Side-chain swaps in a minibinder designed against a melon phloem protein

The target was PHLOEM PROTEIN 2-LIKE A1-like from Cucumis melo, possibly a single domain of it: MAMFKEITWLEAHGKIRQHMLSSTLTYDVLFELLIKPYVTGFIKPTTFALTFPKAAKVVIKENLESRPRSIWFTIKVGEIKVEDKHDCDSDKEYEFSMYNHSEDRKSGLIFKGIHIRPKQPSYGSSS

The starting design was a 94-residue minibinder: EEEEEEEEEEKLEKQMRKFIKKNPSVKKAVARITDYKDKKKGKKKKRRYKISLETNDGWSFWIRFPPSPKGKKAKFEFDFEDILKSFESTLKLQ

Here is the predicted structure of the unmutated complex.
């Protein structure tokens, strides 16, 4: 698990190719984090972003210093619903990012990882 | 100074090769210092540490850090293997 210490700005990114996802499911994209009691430097919002193949983008900003300490929590940045088995080859990519470019020195954040997991079935209950 | 950066890169490369041997789903893993050009004035190059990973089936993951602002080398307070374990868990879609 990554713990960031004494850095001014930080970037963590991931990409997944579309073929790794089922076109019959909707996926949640979640960052899993923990904030230590001695957290500092995250006063300004941390940005989480999900970028879709056609440049559409979802952006969420979180004040991590206001989160409860010493517990694991997730930030849902968005959802992925793949086009059908039009099965675009691996060229199509979804990018997900967490970053904070403020000049404040940052410590006390633990980054466990990124979860891309099937959303609970809601496709049949949209009424 | 430059010599110490080369040693650090070599150390990270050894860790990456060890990680790839342990994780056959990983196609490529690189740790390096990336040059960053400042277009303003003063041709001072800025350096960033970049750790990147690519899997055989199409995941990519990378983390970048600025150089130490006080001349100290940037240090990661995390085990690189732990990051990659979390990434592997991420690859196993639930």
């Amino acid at each position: 698990m990554a713990m960031f210490k004494e850095i001014t700005w930080l970037e963590a990114h991931g990409k997944i190719r579309q073929h790794m996802l089922s076109s019959t499911l909707t996926y949640d994209v979640l960052f899993e984090l923990l904030i230590k009691p001695y957290v500092t430097g995250f006063i300004k919002p941390t940005t989480f972003a999900l970028t879709f193949p056609k440049a559409a983008k979802v952006v969420i900003k979180e004040n991590l210093e206001s989160r409860p300490r010493s517990i694991w929590f997730t930030i849902k940045v968005g959802e992925i619903k793949v086009e059908d088995k039009h099965d675009c080859d691996s060229d199509k990519e979804y990018e997900f990012s967490m970053y904070n470019h403020s000049e404040d020195r940052k410590s006390g954040l633990i980054f466990k990882g990124i979860h891309i997991r099937p959303k609970q079935p809601s496709y049949g209950s949209s009424s | 100074e430059e010599e110490e950066e080369e040693e650090e890169e070599e150390k990270l490369e050894k860790q990456m090769r060890k990680f790839i041997k342990k994780n056959p789903s990983v196609k490529k893993a690189v740790a390096r210092i990336t040059d960053y050009k400042d277009k303003k004035k003063g041709k001072k190059k800025k350096r960033r540490y970049k750790i990147s990973l690519e899997t055989n089936d199409g995941w990519s993951f990378w983390i970048r850090f600025p150089p130490s602002p006080k001349g100290k080398k940037a240090k990661f307070e995390f085990d690189f293997e732990d990051i990659l374990k979390s990434f592997e868990s991420t690859l196993k879609l639930q």

In the starting model, binder strand 3 paired with the target strand running from E11 to K15, and binder strand 4 with the target's N-terminal strand at M3. Binder W59, F61 and F65 lay against largely nonpolar target residues, including F4, I7, I16, M20, F111 and I114. All structures and binding outcomes here were predicted from modelled interfaces, and none was measured. Each mutant was built on, and compared with, the current lead, initially the starting design. Swapped residues always belong to the binder.

1. E54N replaced a strand 2 residue that grazed target R17, and Q94R a C-terminal residue with no steady contact. The modelled interface was essentially unchanged, and the starting design stayed. N54 held no steady contact and R94 only brushed target M20 and Y27, suggesting that both were peripheral.

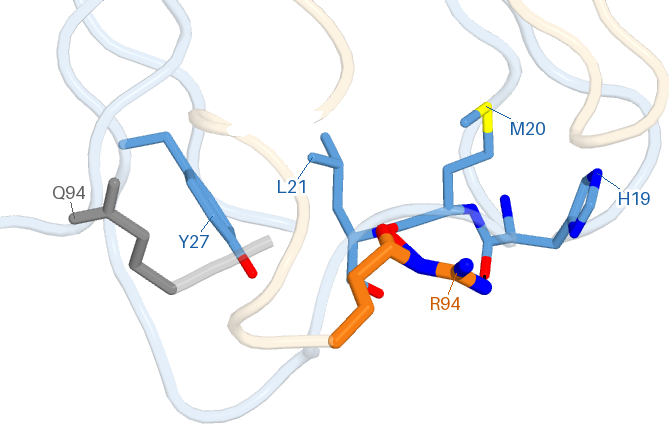
Q94R near target H19, M20, L21 and Y27, with the old side chain gray, the new one orange and target residues blue. Throughout, dashed lines are the polar contacts of just the one model drawn; only those that persist from model to model count as bonds in the text.

2. I63M changed a strand 3 residue resting on target A12, while P67Y changed a loop residue without a steady partner. The modelled interface improved, making this mutant the current lead. M63 reached target A2 and F4 as well as A12, whereas Y67 found no steady partner. Methionine's longer, flexible chain may have filled this nonpolar patch better, although the swaps were not separated.

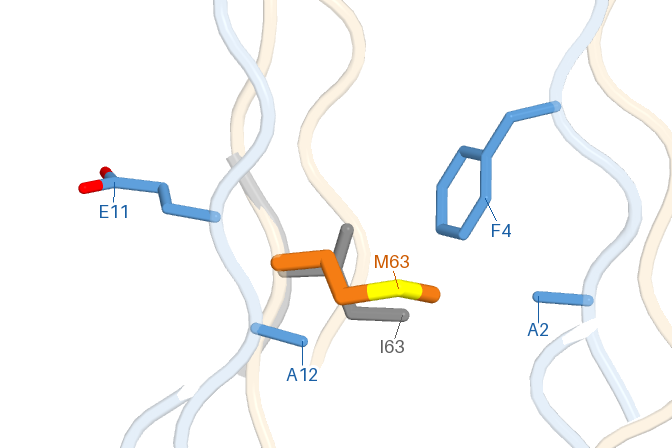
I63M with target A2, F4, E11 and A12.

3. I83F and L91F enlarged helix 2 residues that had lightly touched target M1 and K112, and I16, M20 and L21, respectively. The modelled interaction got weaker, and both were dropped. F83 met target M1 and F111, and F91 met I114, but binder D82 lost target M1. The rings may have disturbed the seating of the helix.

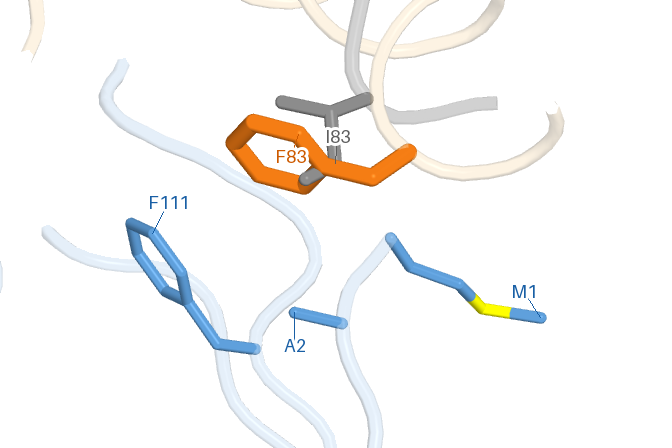
I83F beside target M1, A2 and F111.

4. F76D and I83E put acids at a strand 4 position grazing target M3 and a helix position grazing M1 and K112. The modelled interface deteriorated, so neither was kept. The binder shifted, both acids made only faint contacts, and binder F61 lost target F111. Charge was probably ill suited to these largely nonpolar surroundings.

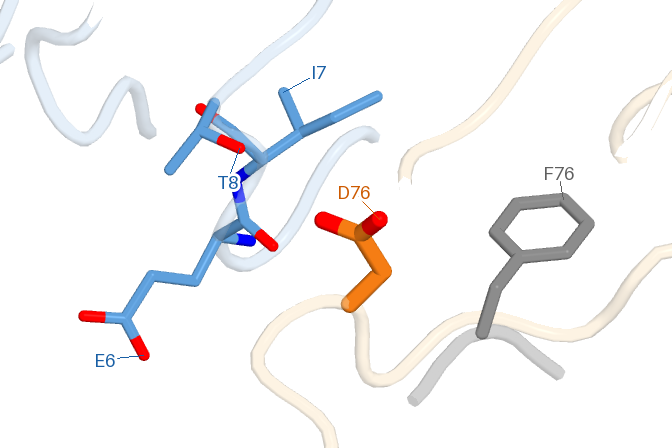
F76D near target E6, I7 and T8.

5. D79V altered a strand 4 residue paired through its backbone with target M1, and I83Y enlarged the helix residue near M1 and K112. The modelled interaction became much weaker, and the mutant was discarded. V79 kept the pairing and Y83 lay against target F111, K112 and G113, but binder D57 lost its hydrogen bond to target H19. Crowding at 83 was one possible cause.

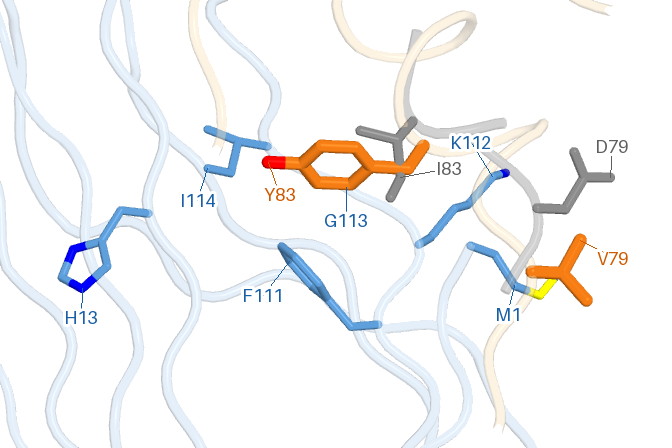
I83Y and D79V with target M1, H13 and F111 to I114.

6. R64P replaced a strand 3 residue that only skimmed target W9 and E11 in the current lead, and K73L a loop residue without steady contact. A large deterioration of the modelled interface ruled the pair out. P64 rested on target E11, while L73 remained unengaged. Proline lacks a backbone NH and probably disrupted the strand, which had paired with E11 in the starting model.

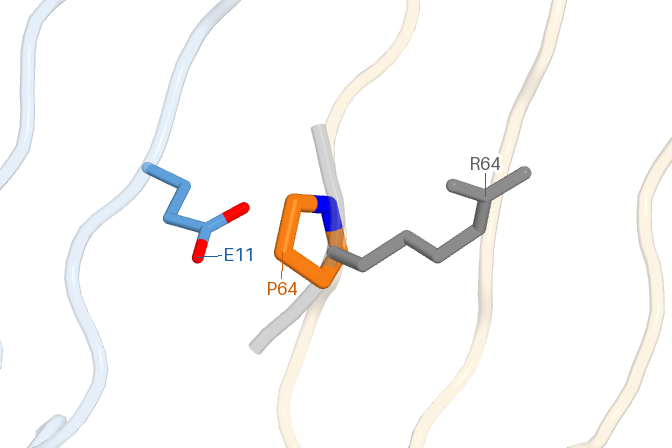
R64P opposite target E11.

7. F61K exchanged the strand 3 ring lying against target A12, H13, F111 and I114 for lysine, and Q94M changed the terminal residue brushing P118. The modelled interaction was far weaker, and the current lead stood. No reliable binding arrangement emerged, so new contacts could not be assigned. Placing a charge in the ring's mostly hydrophobic site was the likelier problem.

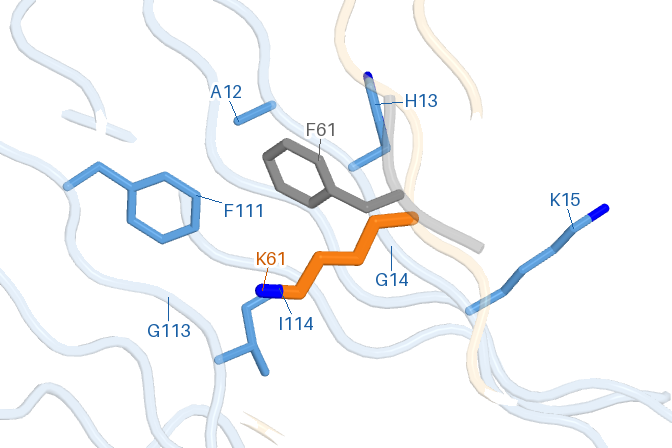
F61K among target A12 to K15, F111, G113 and I114.

8. S60E changed a strand 3 residue whose backbone paired with target K15, and G71N a loop residue with no steady partner. The modelled interaction got stronger, and this mutant became the current lead. E60 kept the pairing and formed salt bridges with target K15 and R17, while N71 hydrogen-bonded to E6. An acid plausibly complemented the basic pair, though either swap could have contributed.

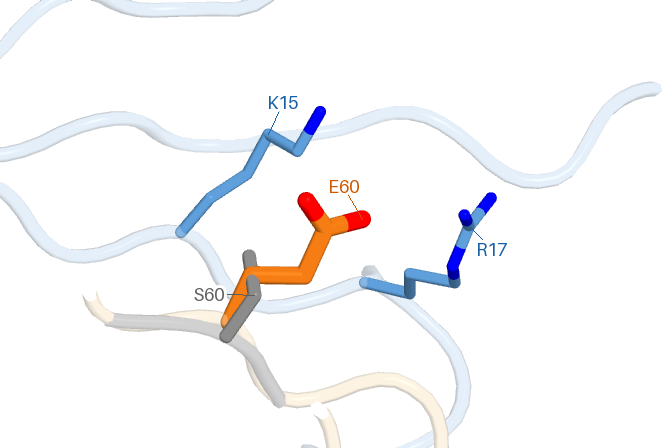
S60E with target K15 and R17.

9. E60Y replaced the acid bridging target K15 and R17, and M63R the methionine contacting A2 and A12. The modelled interface deteriorated sharply, and both were rejected. Y60 still paired with target K15 but had no salt bridges, and R63 met A12 and F111. The binder moved, taking its F61 off target A12, F111 and I114, perhaps because the nonpolar patch accommodated arginine poorly.

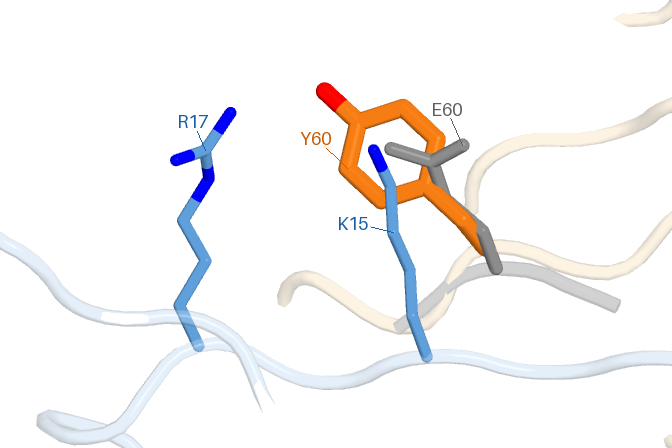
E60Y beside target K15 and R17.

10. W62I and F65Y were both in strand 3, where W62 paired with target H13 and covered H13 to K15 and E95, and F65 contacted F4 and I7. The modelled interaction weakened greatly, leaving the current lead in place. I62 paired with target E11 instead, Y65 met E6 and I7, and binder E60 lost target K15. The strand appeared to have slipped register, possibly for want of tryptophan's broad face.

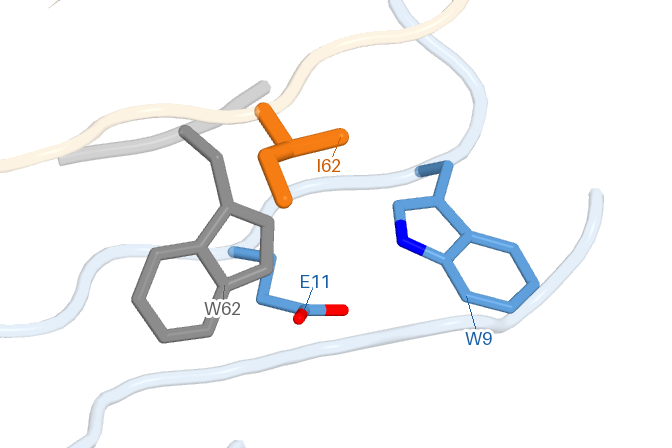
W62I near target W9 and E11.

11. F65R replaced the ring against target F4 and I7, and S86K a helix 2 serine hydrogen-bonded to H115. The modelled interface deteriorated severely, and neither swap was retained. The binder could not be placed with confidence. Arginine may have clashed with the nonpolar patch, or lysine may have been too long for the space under the helix.

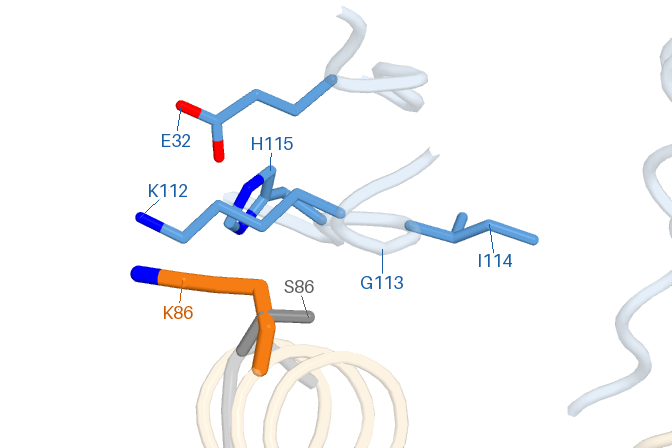
S86K, overlaid on the earlier design's pose, near target E32 and K112 to H115.

12. M63R, at the position contacting target A2 and A12, was combined with F87Y, whose helix 2 ring lay against I16, M20 and I116. A much weaker modelled interaction resulted, and the mutant was set aside. Its placement was too uncertain to read contacts. Both swaps brought polar groups to hydrophobic surfaces, and either might have been responsible.

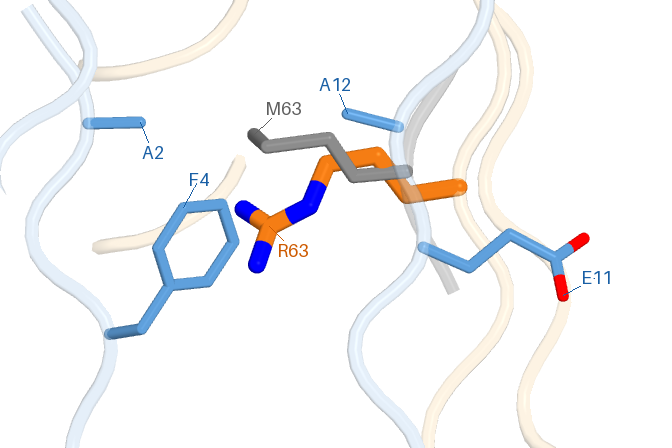
M63R with target A2, F4, E11 and A12.

13. D79S changed the residue paired with target M1, and S86A the serine bonded to H115. The modelled interface deteriorated, and the current lead remained. In a shifted complex, S79 had no steady contact, A86 met target M1 and F111, and binder F61 lost target A12, F111 and I114. The two lost hydrogen bonds may have helped hold the binder in position.

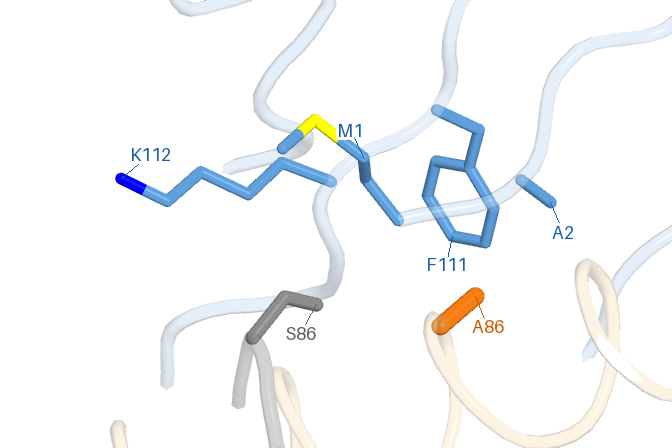
S86A near target M1, A2, F111 and K112.

14. D57M replaced a loop residue grazing target H19 and M20, and E77M a strand 4 residue paired with and resting on M3. The modelled interaction was about as strong as before, and neither was adopted. M57 still only grazed its neighbours, and M77 kept just the backbone pairing, which probably mattered more than the side chain.

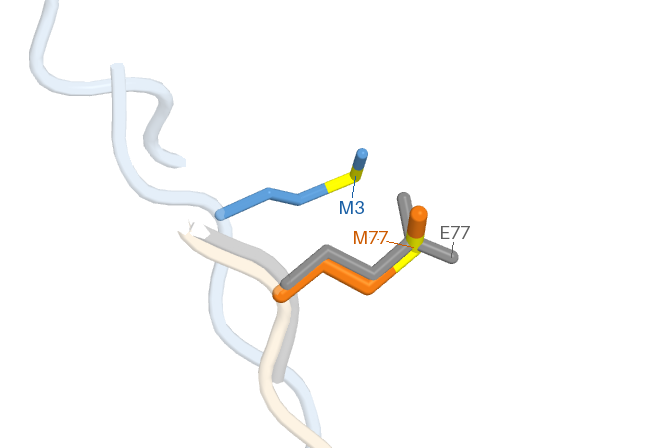
E77M opposite target M3.

15. S86T and T90S lay a turn apart in helix 2, where S86 bonded to target H115 and T90 contacted H115, I116 and R117. The modelled interface improved, and this mutant took over as the current lead. T86 settled against target G113 and H115, while S90 touched H115 and hydrogen-bonded to the I116 backbone. The helix may have fitted more closely, outweighing the lost links from binder E60 and N71 to target R17 and E6.

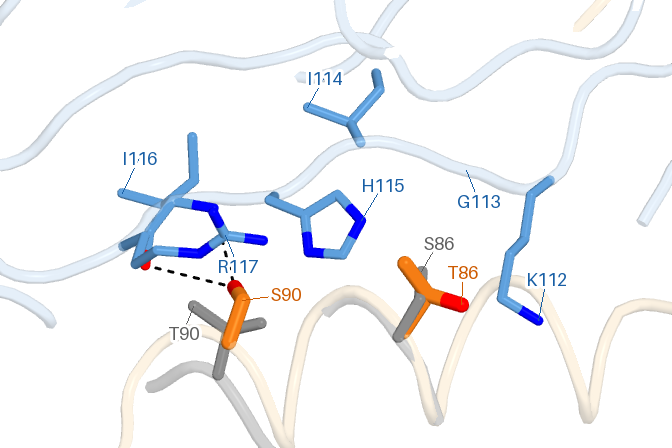
T90S and S86T along target K112 to R117.

16. R64K changed a residue with backbone pairing and a salt bridge to target E11, and K75G a strand 4 residue paired with K5. The modelled interaction got weaker, so both were dropped. K64 preserved the E11 contacts, but G75 lost its pairing and only brushed target K5. Glycine's flexibility may have loosened the strand.

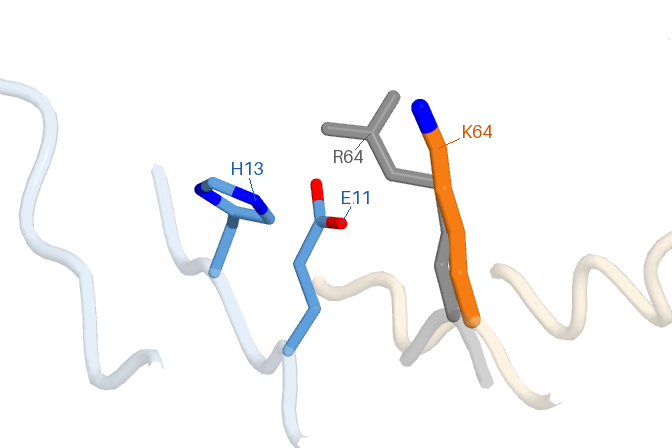
R64K with target E11 and H13.

17. W59F shrank the strand 3 ring against target I16 and M20, and D79N neutralized the residue paired with M1. The modelled interface held roughly level, and the current lead was retained. F59 only skimmed target K15, I16 and M20, while N79 kept the pairing. Neither the larger ring nor the charge seemed essential.

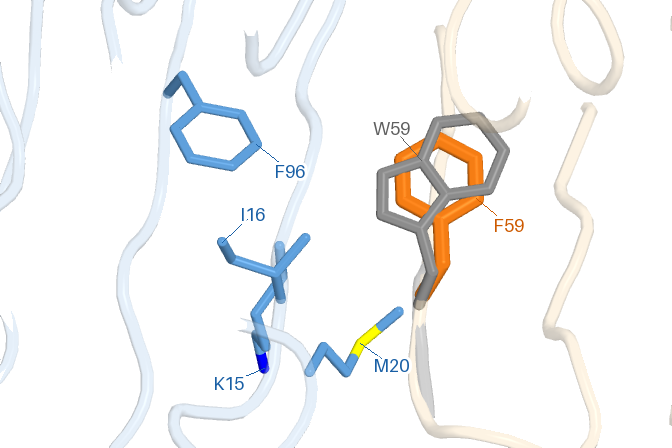
W59F near target K15, I16, M20 and F96.

18. W59F, again at the ring against target I16 and M20, was combined with P66R, at a strand 3 proline resting on W9. The modelled interaction hardly changed, and the swaps were not carried forward. F59 contacted target M20, while R66 kept W9 and added backbone hydrogen bonding to T8. Losses elsewhere, including binder Y36 against target W9, may have offset this.

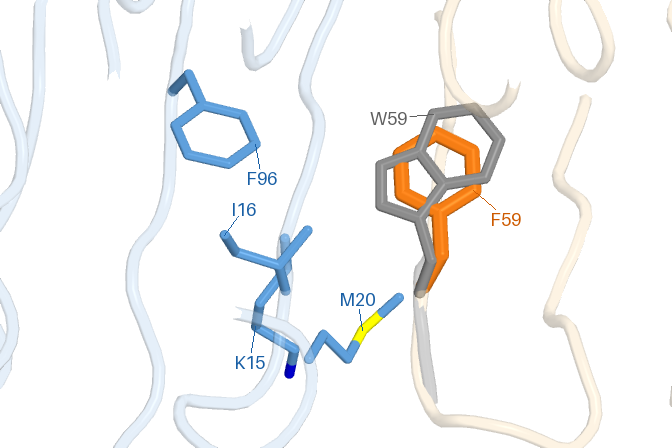
W59F in this mutant, with target K15, I16, M20 and F96.

The best design overall was mutant 15, carrying I63M, P67Y, S60E, G71N, S86T and T90S. Its interface was confidently predicted, and its modelled interaction was far stronger than that of the starting design: EEEEEEEEEEKLEKQMRKFIKKNPSVKKAVARITDYKDKKKGKKKKRRYKISLETNDGWEFWMRFPYSPKNKKAKFEFDFEDILKTFESSLKLQ

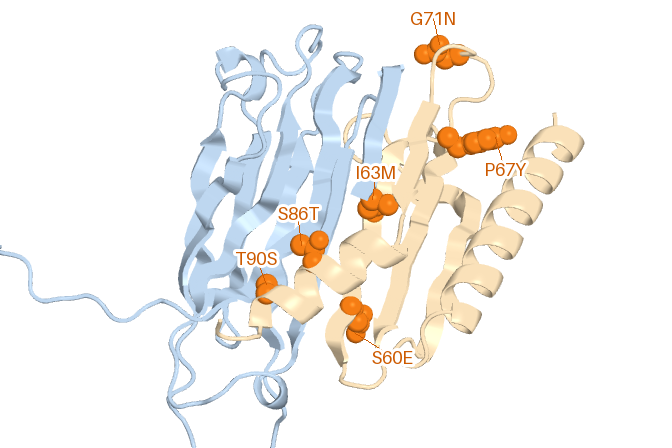
The final complex, with the target pale blue, the binder pale orange and side chains differing from the start as orange spheres.

Because swaps came in pairs, preferences at single positions remained inferences. The predictions favored a binder that paired one strand with target E11, H13 and K15, and another with target M1, M3 and K5. They favored hydrophobic residues at binder 61, 63, 65 and 87, facing target A2, F4, I7, A12, I16, M20, F111, I114 and I116, along with tryptophan at 62 and either aromatic tested at 59. An acid at binder 60 suited target K15, and a base at 64 suited target E11. In helix 2, small hydroxyl-bearing residues at 86 and 90 fitted target G113 to I116. The predictions argued against charged or polar groups at the hydrophobic positions, proline at 64, glycine at 75, and rings or an acid in place of binder I83.